Interviewer: What is the target?

Designer: It is a UPF0033 domain-containing protein from Sulfuracidifex, possibly just one domain of it. The binder is a nanobody.

Interviewer: Here are the sequences, each numbered sequentially along its chain.

Target: MEEMDLTSLECPGPFMKVATKLMTEKNLELRVMFKDARCRSMILDAAKLIKCEILEDKNENGIFVIAIKKNGSVEDGSQKDIKLGGC

Starting nanobody: QVQLVESGGGLVQAGGSLRLSCAASGRTVSNMFFGWFRQAPGKERESVAAIWPDGSAIHYADSVKGRFTISRDNSKNTVYLQMNSLKPEDTAVYYCAALSFNLERYTVRKLYWGQGTQVTVSS

Co-folded model of the target and the binder:
């Protein structure tokens, strides 16, 4: 599992880093930490849009922790590996 | 619905410049995160640059920092990627992508991808 400590960034920084990663990698297990509830909401929405699985969603002493799993190609069998790169 | 249309790709010699455009067609307005992504043959797609709806936050991949500039014109729902000092390793299909938001509720509603535009940098 890859870990990203984004607690030094203000929103939208954490969202921008997570979203760009979810939109590029075909297989990913990512655990991110950050401090802004607005980014939590948007990260969860983006993960669901890309059909990723949320493994962990908690707050520890004011730090949000989200774990996301992305599995391979999109279900639509007409897509090639190089097209969207979503879940 | 929204369609993203990329333009400006082509063949250019190393050291040259290209400017890519991504226009959001339809009646789409406002609060969209835009990103440029690229994929070379046989490689995984990578992020190149991204820009927040109001332009206040910008991300660049390390491999393009100082050479590429992302910008946006919200009146035209268009995002640009100015690519300077191009290298053969920049050769790829470049994709525009967008996430539409409701920023009052901090929600993400839809993801859009463009069809891609080929950029080829010859030595």
């Amino acid at each position: 599992m890859e870990e990203m400590d984004l607690t030094s960034l203000e929103c939208p920084g954490p969202f921008m880093k997570v979203a760009t990663k979810l939109m590029t990698e075909k297989n990913l297990e990512l655990r991110v930490m950050f401090k802004d509830a607005r980014c939590r909401s948007m990260i969860l929405d983006a993960a669901k849009l890309i059909k990723c699985e949320i493994l962990e969603d908690k707050n520890e002493n004011g730090i949000f922790v989200i774990a996301i799993k992305k599995n391979g190609s999109v279900e639509d069998g007409s897509q090639k590996d190089i097209k969207l790169g979503g879940c | 619905q929204v369609q993203l249309v990329e333009s400006g790709g082509g063949l250019v010699q190393a050291g040259g410049s290209l400017r890519l455009s991504c226009a959001a067609s339809g009646r789409t307005v406002s609060n969209m995160f835009f990103g440029w992504f690229r994929q070379a043959p046989g490689k995984e797609r990578e992020s190149v640059a991204a820009i927040w709806p109001d332009g206040s936050a910008i991300h660049y991949a390390d491999s393009v920092k100082g050479r590429f500039t992302i910008s946006r014109d919200n009146s035209k729902n268009t995002v640009y990627l100015q690519m300077n000092s191009l290298k053969p390793e920049d050769t790829a299909v470049y994709y525009c992508a967008a996430l539409s938001f409701n920023l009052e509720r901090y929600t993400v509603r839809k993801l859009y991808w463009g069809q891609g535009t080929q950029v080829t940098v010859s030595s």

Where is the site?

Designer: It is mainly helical, with hydrophobic target residues such as F15, M16, M23, M42 and L49 beside the charged R38 and D45. Every structure and binding outcome we discuss is computed, not measured.

Interviewer: Mutations are in the binder, and the reference is the best design so far. Does Y106G/L111Y lose affinity?

Designer: Yes, the predicted loss is large. In CDR3, Y106 lies against target R38, its backbone hydrogen-bonding to target S41, while L111 grazes target M23, L49 and I50. The variant has no reliable pose. Glycine may loosen the loop, but the mutations cannot be separated here.

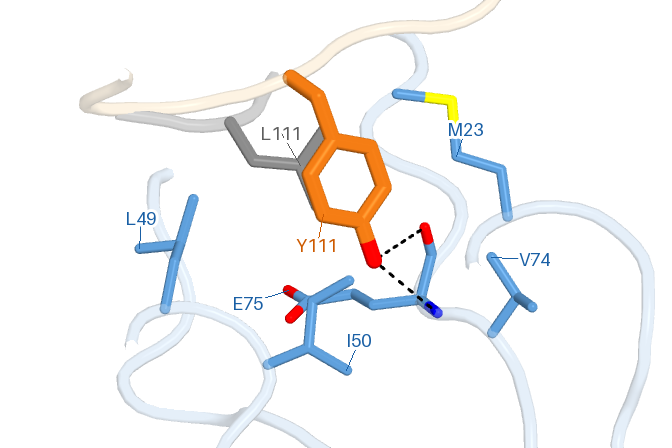
L111Y near target M23, L49 and I50, with the old side chain gray, the new one orange and target residues blue. Dashes in these pictures mark polar contacts in a single prediction; the text goes by what most predictions agree on, which may be fewer bonds.

Interviewer: What does R109T/K110G do to binding?

Designer: It is predicted to strengthen it, and this becomes the reference. Both old CDR3 residues only brush target L49; G110 still does, while T109 makes no lasting contact. The pose shifts, bringing binder F33 onto target T20 and M23. Shedding two long, charged side chains beside a leucine may let the loop settle.

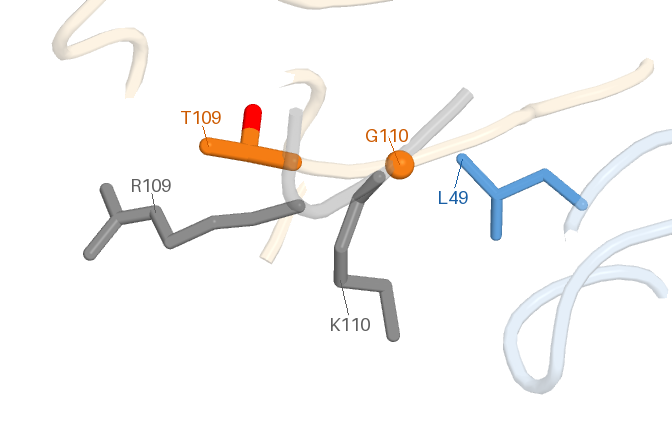
R109T and K110G beside target L49.

Interviewer: Should we expect I58T/T107R to improve the binder?

Designer: No, expect a decline. T107 hardly reaches target D45, whereas R107 forms a salt bridge with it. But shrinking I58 in CDR2 gives up packing on target T20, and in the shifted pose binder L111 leaves target M23. Those losses may outweigh the bridge.

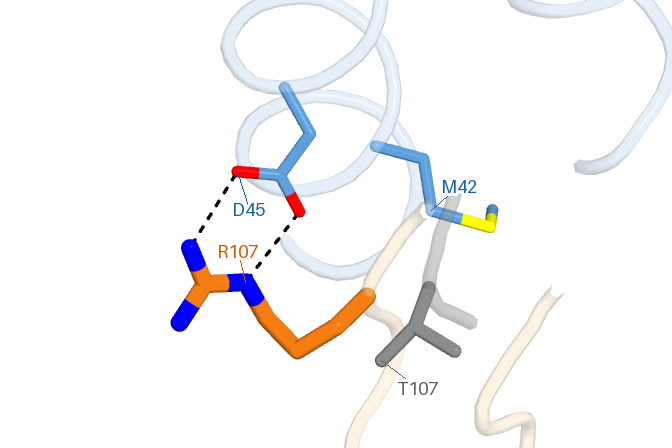
T107R near target M42 and D45.

Interviewer: True or false: F34V/L111Y binds less tightly than the reference.

Designer: False; it is predicted to bind more tightly, and both mutations are kept. Position 34 in CDR1 has no stable target contact either way. Y111 retains leucine's packing on target M23 and L49 and adds I50 and I82, so the ring plausibly covers this hydrophobic patch better. The pose shifts too, placing binder F33 on target F15 and M16.

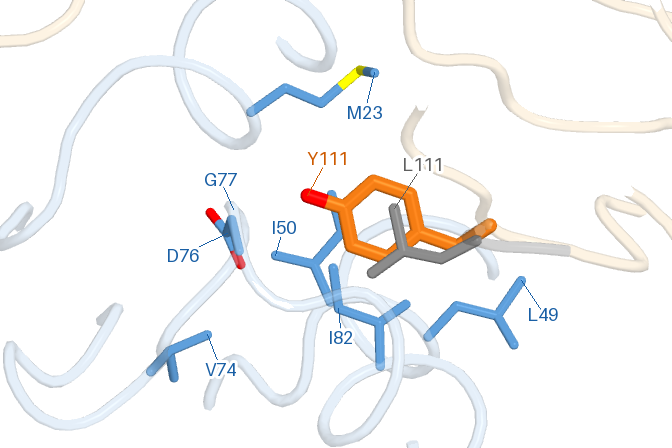
L111Y among target M23, L49, I50 and I82.

Interviewer: Does L99M/Y111R cost affinity?

Designer: Yes, a great deal in the prediction. In CDR3, M99 gains target A46 and I50 but loses F15. R111 forms a salt bridge with target E75 but loses I82. As the pose moves, binder F33 also leaves target F15 and M16, and the new bridge apparently cannot compensate.

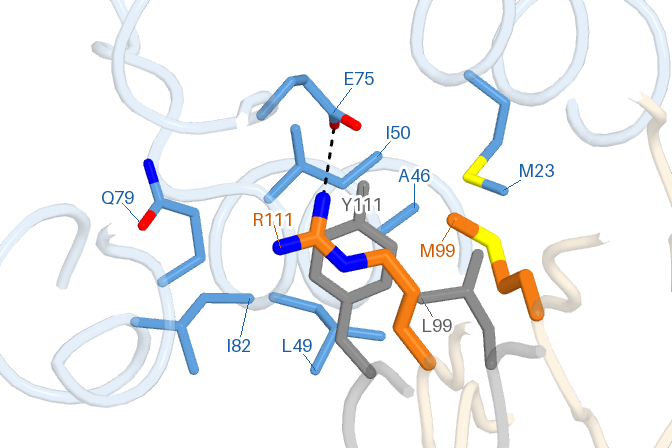
L99M and Y111R with target M23, A46, L49, I50 and E75.

Interviewer: What consequence does Y106R/T107R have?

Designer: Predicted binding becomes stronger, making this the reference. R106 preserves tyrosine's packing on target R38 and M42 and the backbone hydrogen bond to target S41. R107 adds the salt bridge to target D45, this time with binder I58 intact. That bridge is the likeliest source of the gain.

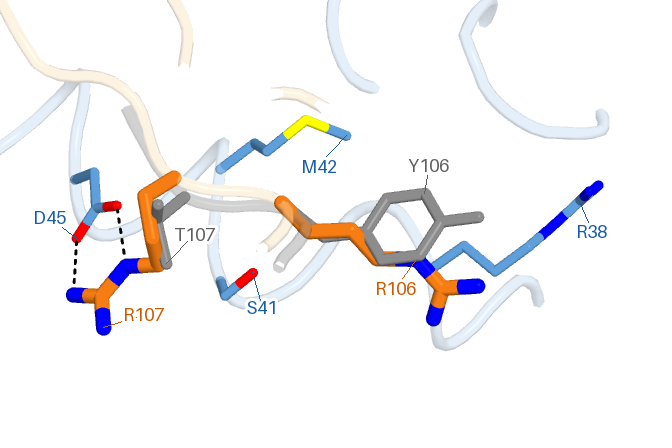
Y106R and T107R with target R38, S41, M42 and D45.

Interviewer: If we introduce F33N/V108R, should the binder improve?

Designer: No, expect a steep decline. F33 in CDR1 covers target F15, M16 and M23. V108 in CDR3 nestles among target F15, M42, D45 and L49, its backbone hydrogen-bonding to D45. No trustworthy pose emerges, probably because polar side chains suit these greasy surfaces poorly.

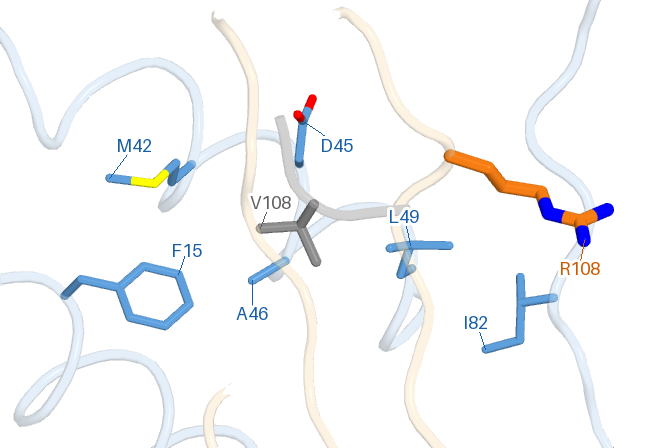
V108R laid onto the earlier design's pose, near target F15, M42, D45 and L49.

Interviewer: True or false: I51D/W52E weakens binding.

Designer: True, and by a wide predicted margin. In CDR2, I51 only skims target M16, but W52 spans target P12, F15, M16 and M42. Neither acidic replacement holds a contact, and the pose shifts. Losing tryptophan's broad nonpolar face is the likelier cause.

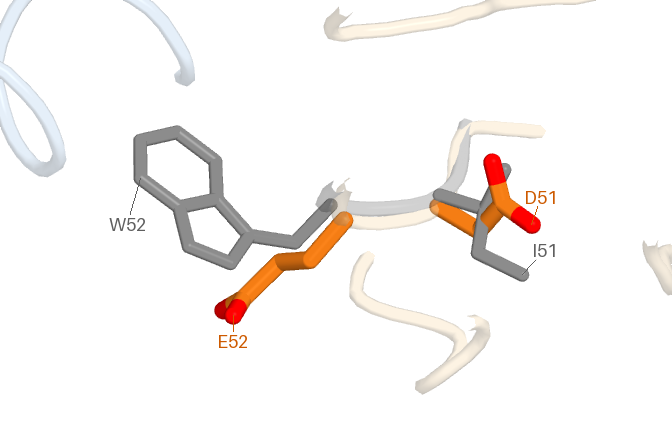
I51D and W52E, with the old binder laid onto the new pose and no target residue close enough to draw.

Interviewer: Does A57D/R106Y lose affinity?

Designer: Yes, a loss is predicted. D57 in CDR2 keeps alanine's contact with target M16 and adds P12, while Y106 makes the same contacts as arginine. No lost contact explains the result, though a carboxylate against nonpolar residues may be costly.

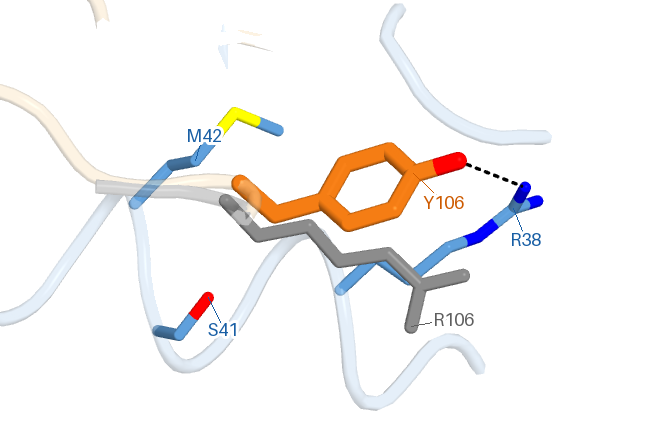
R106Y beside target R38, S41 and M42.

Interviewer: How does I58L/R107P affect binding?

Designer: Modelled binding becomes much weaker, with no dependable pose. In this reference, I58 only grazes target M16. Proline cannot form R107's salt bridge to target D45, and it may distort the backbone between binder residues 106 and 108, which both hydrogen-bond to the target.

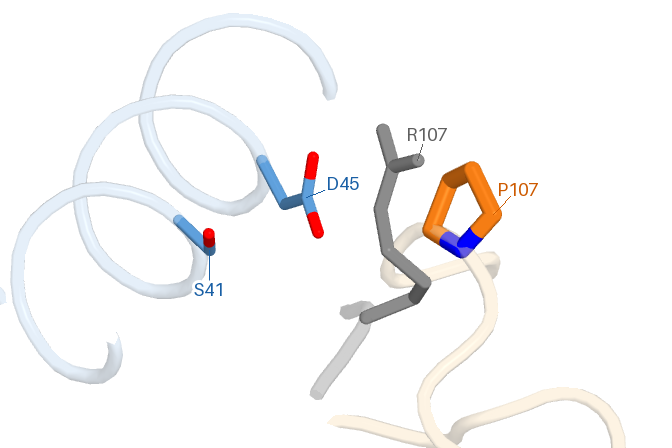
R107P near target S41 and D45.

Interviewer: Should we expect an improvement from A57L/R107D?

Designer: No, expect a large decline. L57 touches target M16 just as alanine does. D107 loses the salt bridge and presumably repels target D45, having the same charge. The pose shifts, taking binder F33 off target F15 and M16.

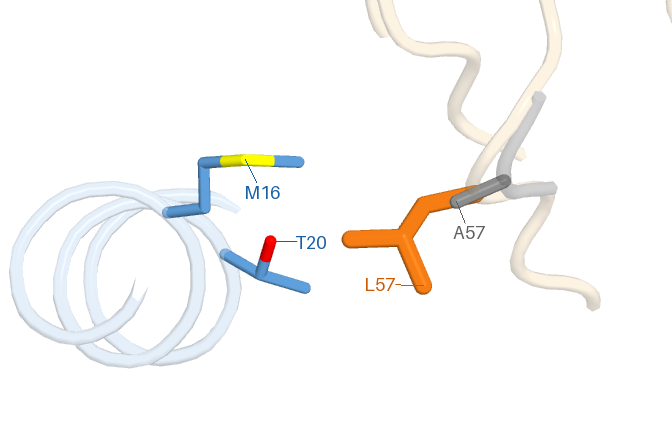
A57L near target M16 and T20, with the old binder laid onto the new pose.

Interviewer: True or false: F33L/Y112F binds less tightly than the reference.

Designer: True, far less tightly by prediction. L33 keeps target M23 and gains A19 but gives up F15 and M16, and in the altered pose binder W52 loses target P12. Position 112 in CDR3 has little contact with either ring. Hydrophobicity alone therefore seems insufficient at 33.

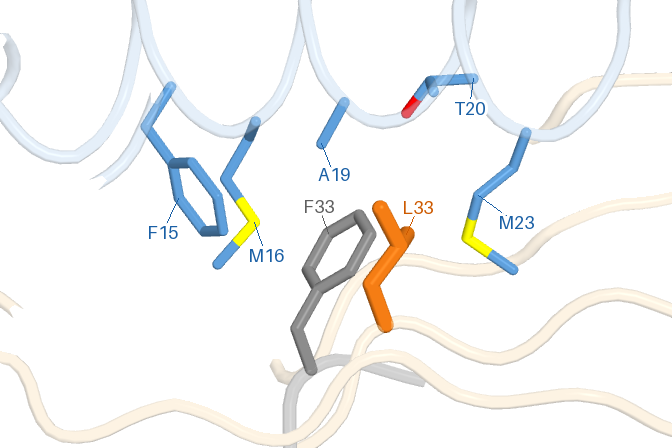
F33L with target F15, M16, A19 and M23.

Interviewer: Does A50Y/W52I give up affinity?

Designer: Yes, the computed drop is large. Y50 in CDR2 rests on target T20, which alanine hardly reaches. But I52 retains only target M16, losing P12, F15 and M42, and binder F33 also loses F15. Isoleucine is probably too small to replace tryptophan.

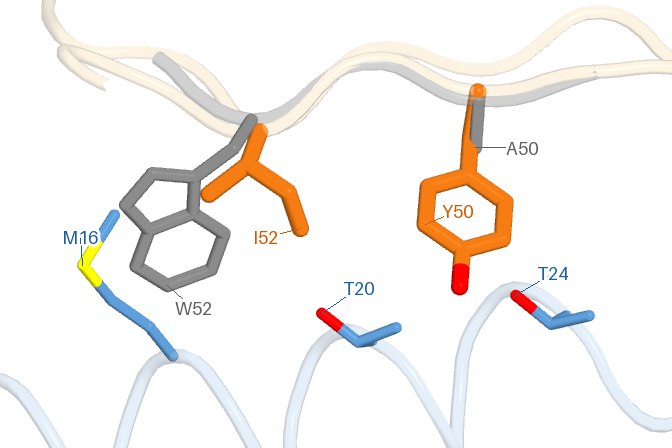
A50Y and W52I near target M16, T20 and T24, with the old binder laid onto the new pose.

Interviewer: What does A57D/R107T mean for binding?

Designer: It is predicted to weaken. D57 again lies against target P12 and M16, while T107 only brushes target M42 and D45, without a salt bridge. Both designs containing A57D decline, but each also reverts an arginine, so the aspartate's share is uncertain.

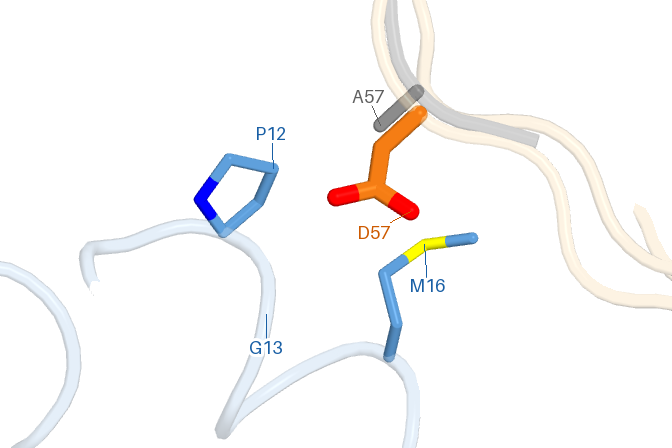
A57D beside target P12, G13 and M16.

Interviewer: Would R106E/G110Y be expected to improve the binder?

Designer: No, expect a sharp decline. E106 keeps its contact with target R38 and the backbone bond to S41 but loses M42, so a charge opposite to R38 is apparently not enough. Y110 merely brushes target L49, as glycine does, and binder L99 loses target A46.

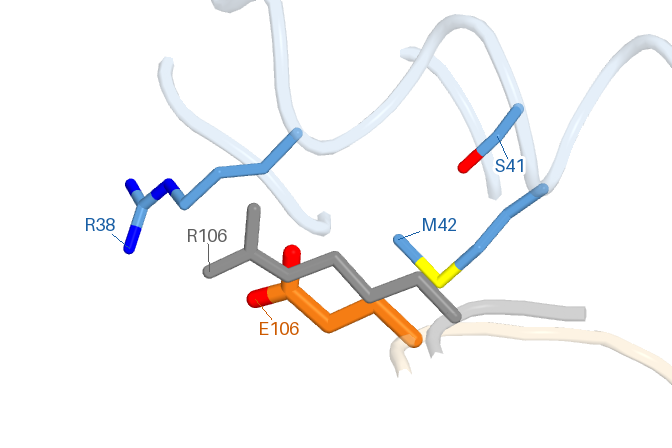
R106E with target R38, S41 and M42.

Interviewer: True or false: G110H/Y111R is the weaker binder.

Designer: True, much weaker in the prediction. H110 adds no packing. In this reference, Y111 covers target M23, L49 and I50 and hydrogen-bonds to target D76. Of these, R111 keeps only I50, bonding instead to the backbone of target G77, which seems a poor exchange.

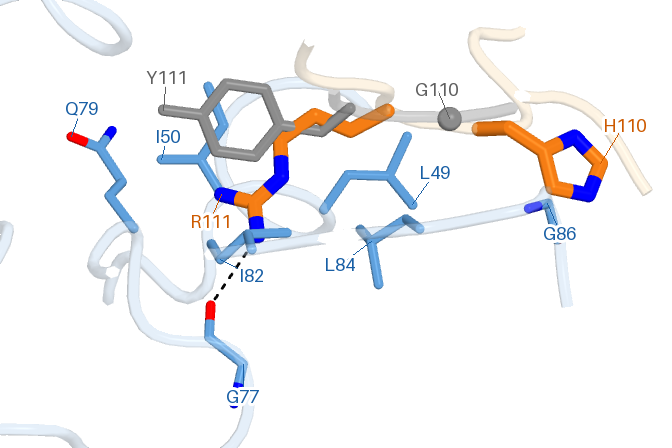
G110H and Y111R near target L49, I50 and G77.

Interviewer: Does F101Y/Y111R lose affinity?

Designer: Yes, a large predicted loss. Y101 in CDR3 keeps phenylalanine's contacts with target F15 and M42. R111 abandons the hydrophobic patch for a salt bridge with target D81, and the pose shifts. Every design with R111 fares badly, which implicates it, although it never appears alone.

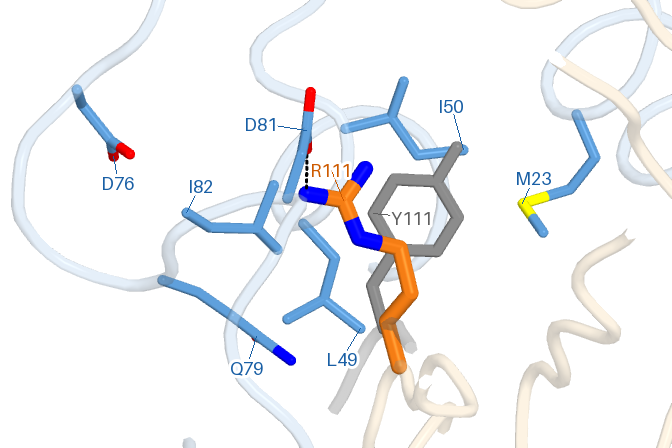
Y111R with target M23, L49, I50, D76 and D81.

Interviewer: What consequence does V108I/Y111F have?

Designer: Predicted binding becomes far weaker. I108 keeps valine's contacts and adds target A46, while binder L99 loses A46, which may indicate crowding. F111 lacks the hydroxyl that bonds to target D76, and also loses target L49. Either conservative mutation could be responsible.

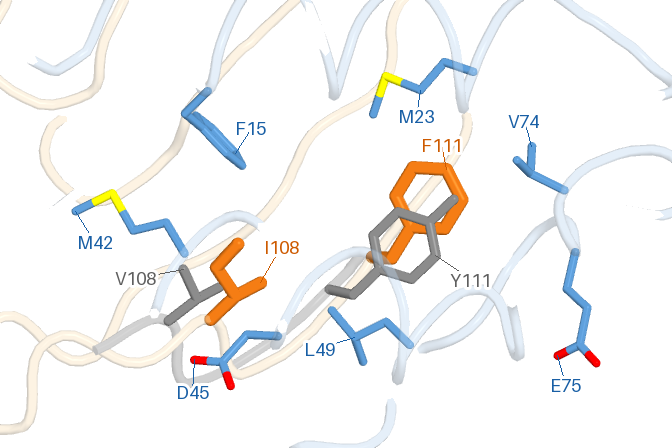
V108I and Y111F with target F15, M23, M42, D45 and L49.

Interviewer: Which design is best overall?

Designer: It is F34V/Y106R/T107R/R109T/K110G/L111Y, predicted to bind far better than the starting nanobody, with a confidently modelled interface.

Its sequence: QVQLVESGGGLVQAGGSLRLSCAASGRTVSNMFVGWFRQAPGKERESVAAIWPDGSAIHYADSVKGRFTISRDNSKNTVYLQMNSLKPEDTAVYYCAALSFNLERRRVTGYYWGQGTQVTVSS

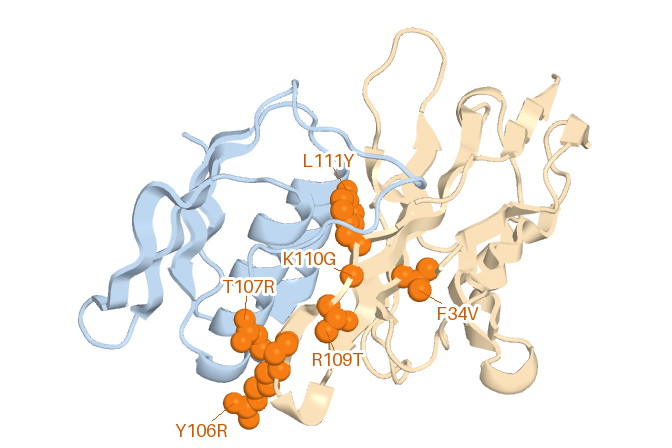
The final complex, with the target pale blue, the binder pale orange and side chains that differ from the start as orange spheres.

Interviewer: What does this target want from a binder?

Designer: The predictions favor broad hydrophobic coverage of target F15, M16, M23 and M42, using large aromatics at binder 33 and 52, supported by L99 and F101. Binder framework residues F37 and W113 also press on target M23, whose backbone hydrogen-bonds to binder R45.

In CDR3, they favor a compact valine at 108, arginine at 107 to pair with target D45, and tyrosine at 111, whose ring covers target M23, L49 and I50 while its hydroxyl reaches D76. Position 106 suits arginine or tyrosine, long enough to lie across target R38 and M42, and the backbone hydrogen bonds from 106 and 108 are worth preserving. Small residues are favored at 57, 109 and 110.

Since mutations come in pairs, individual effects remain inferences. Still, the predictions argue against shrinking the aromatics at 33 and 52, placing proline or an acid at 107, and trading hydrophobic packing for a peripheral salt bridge.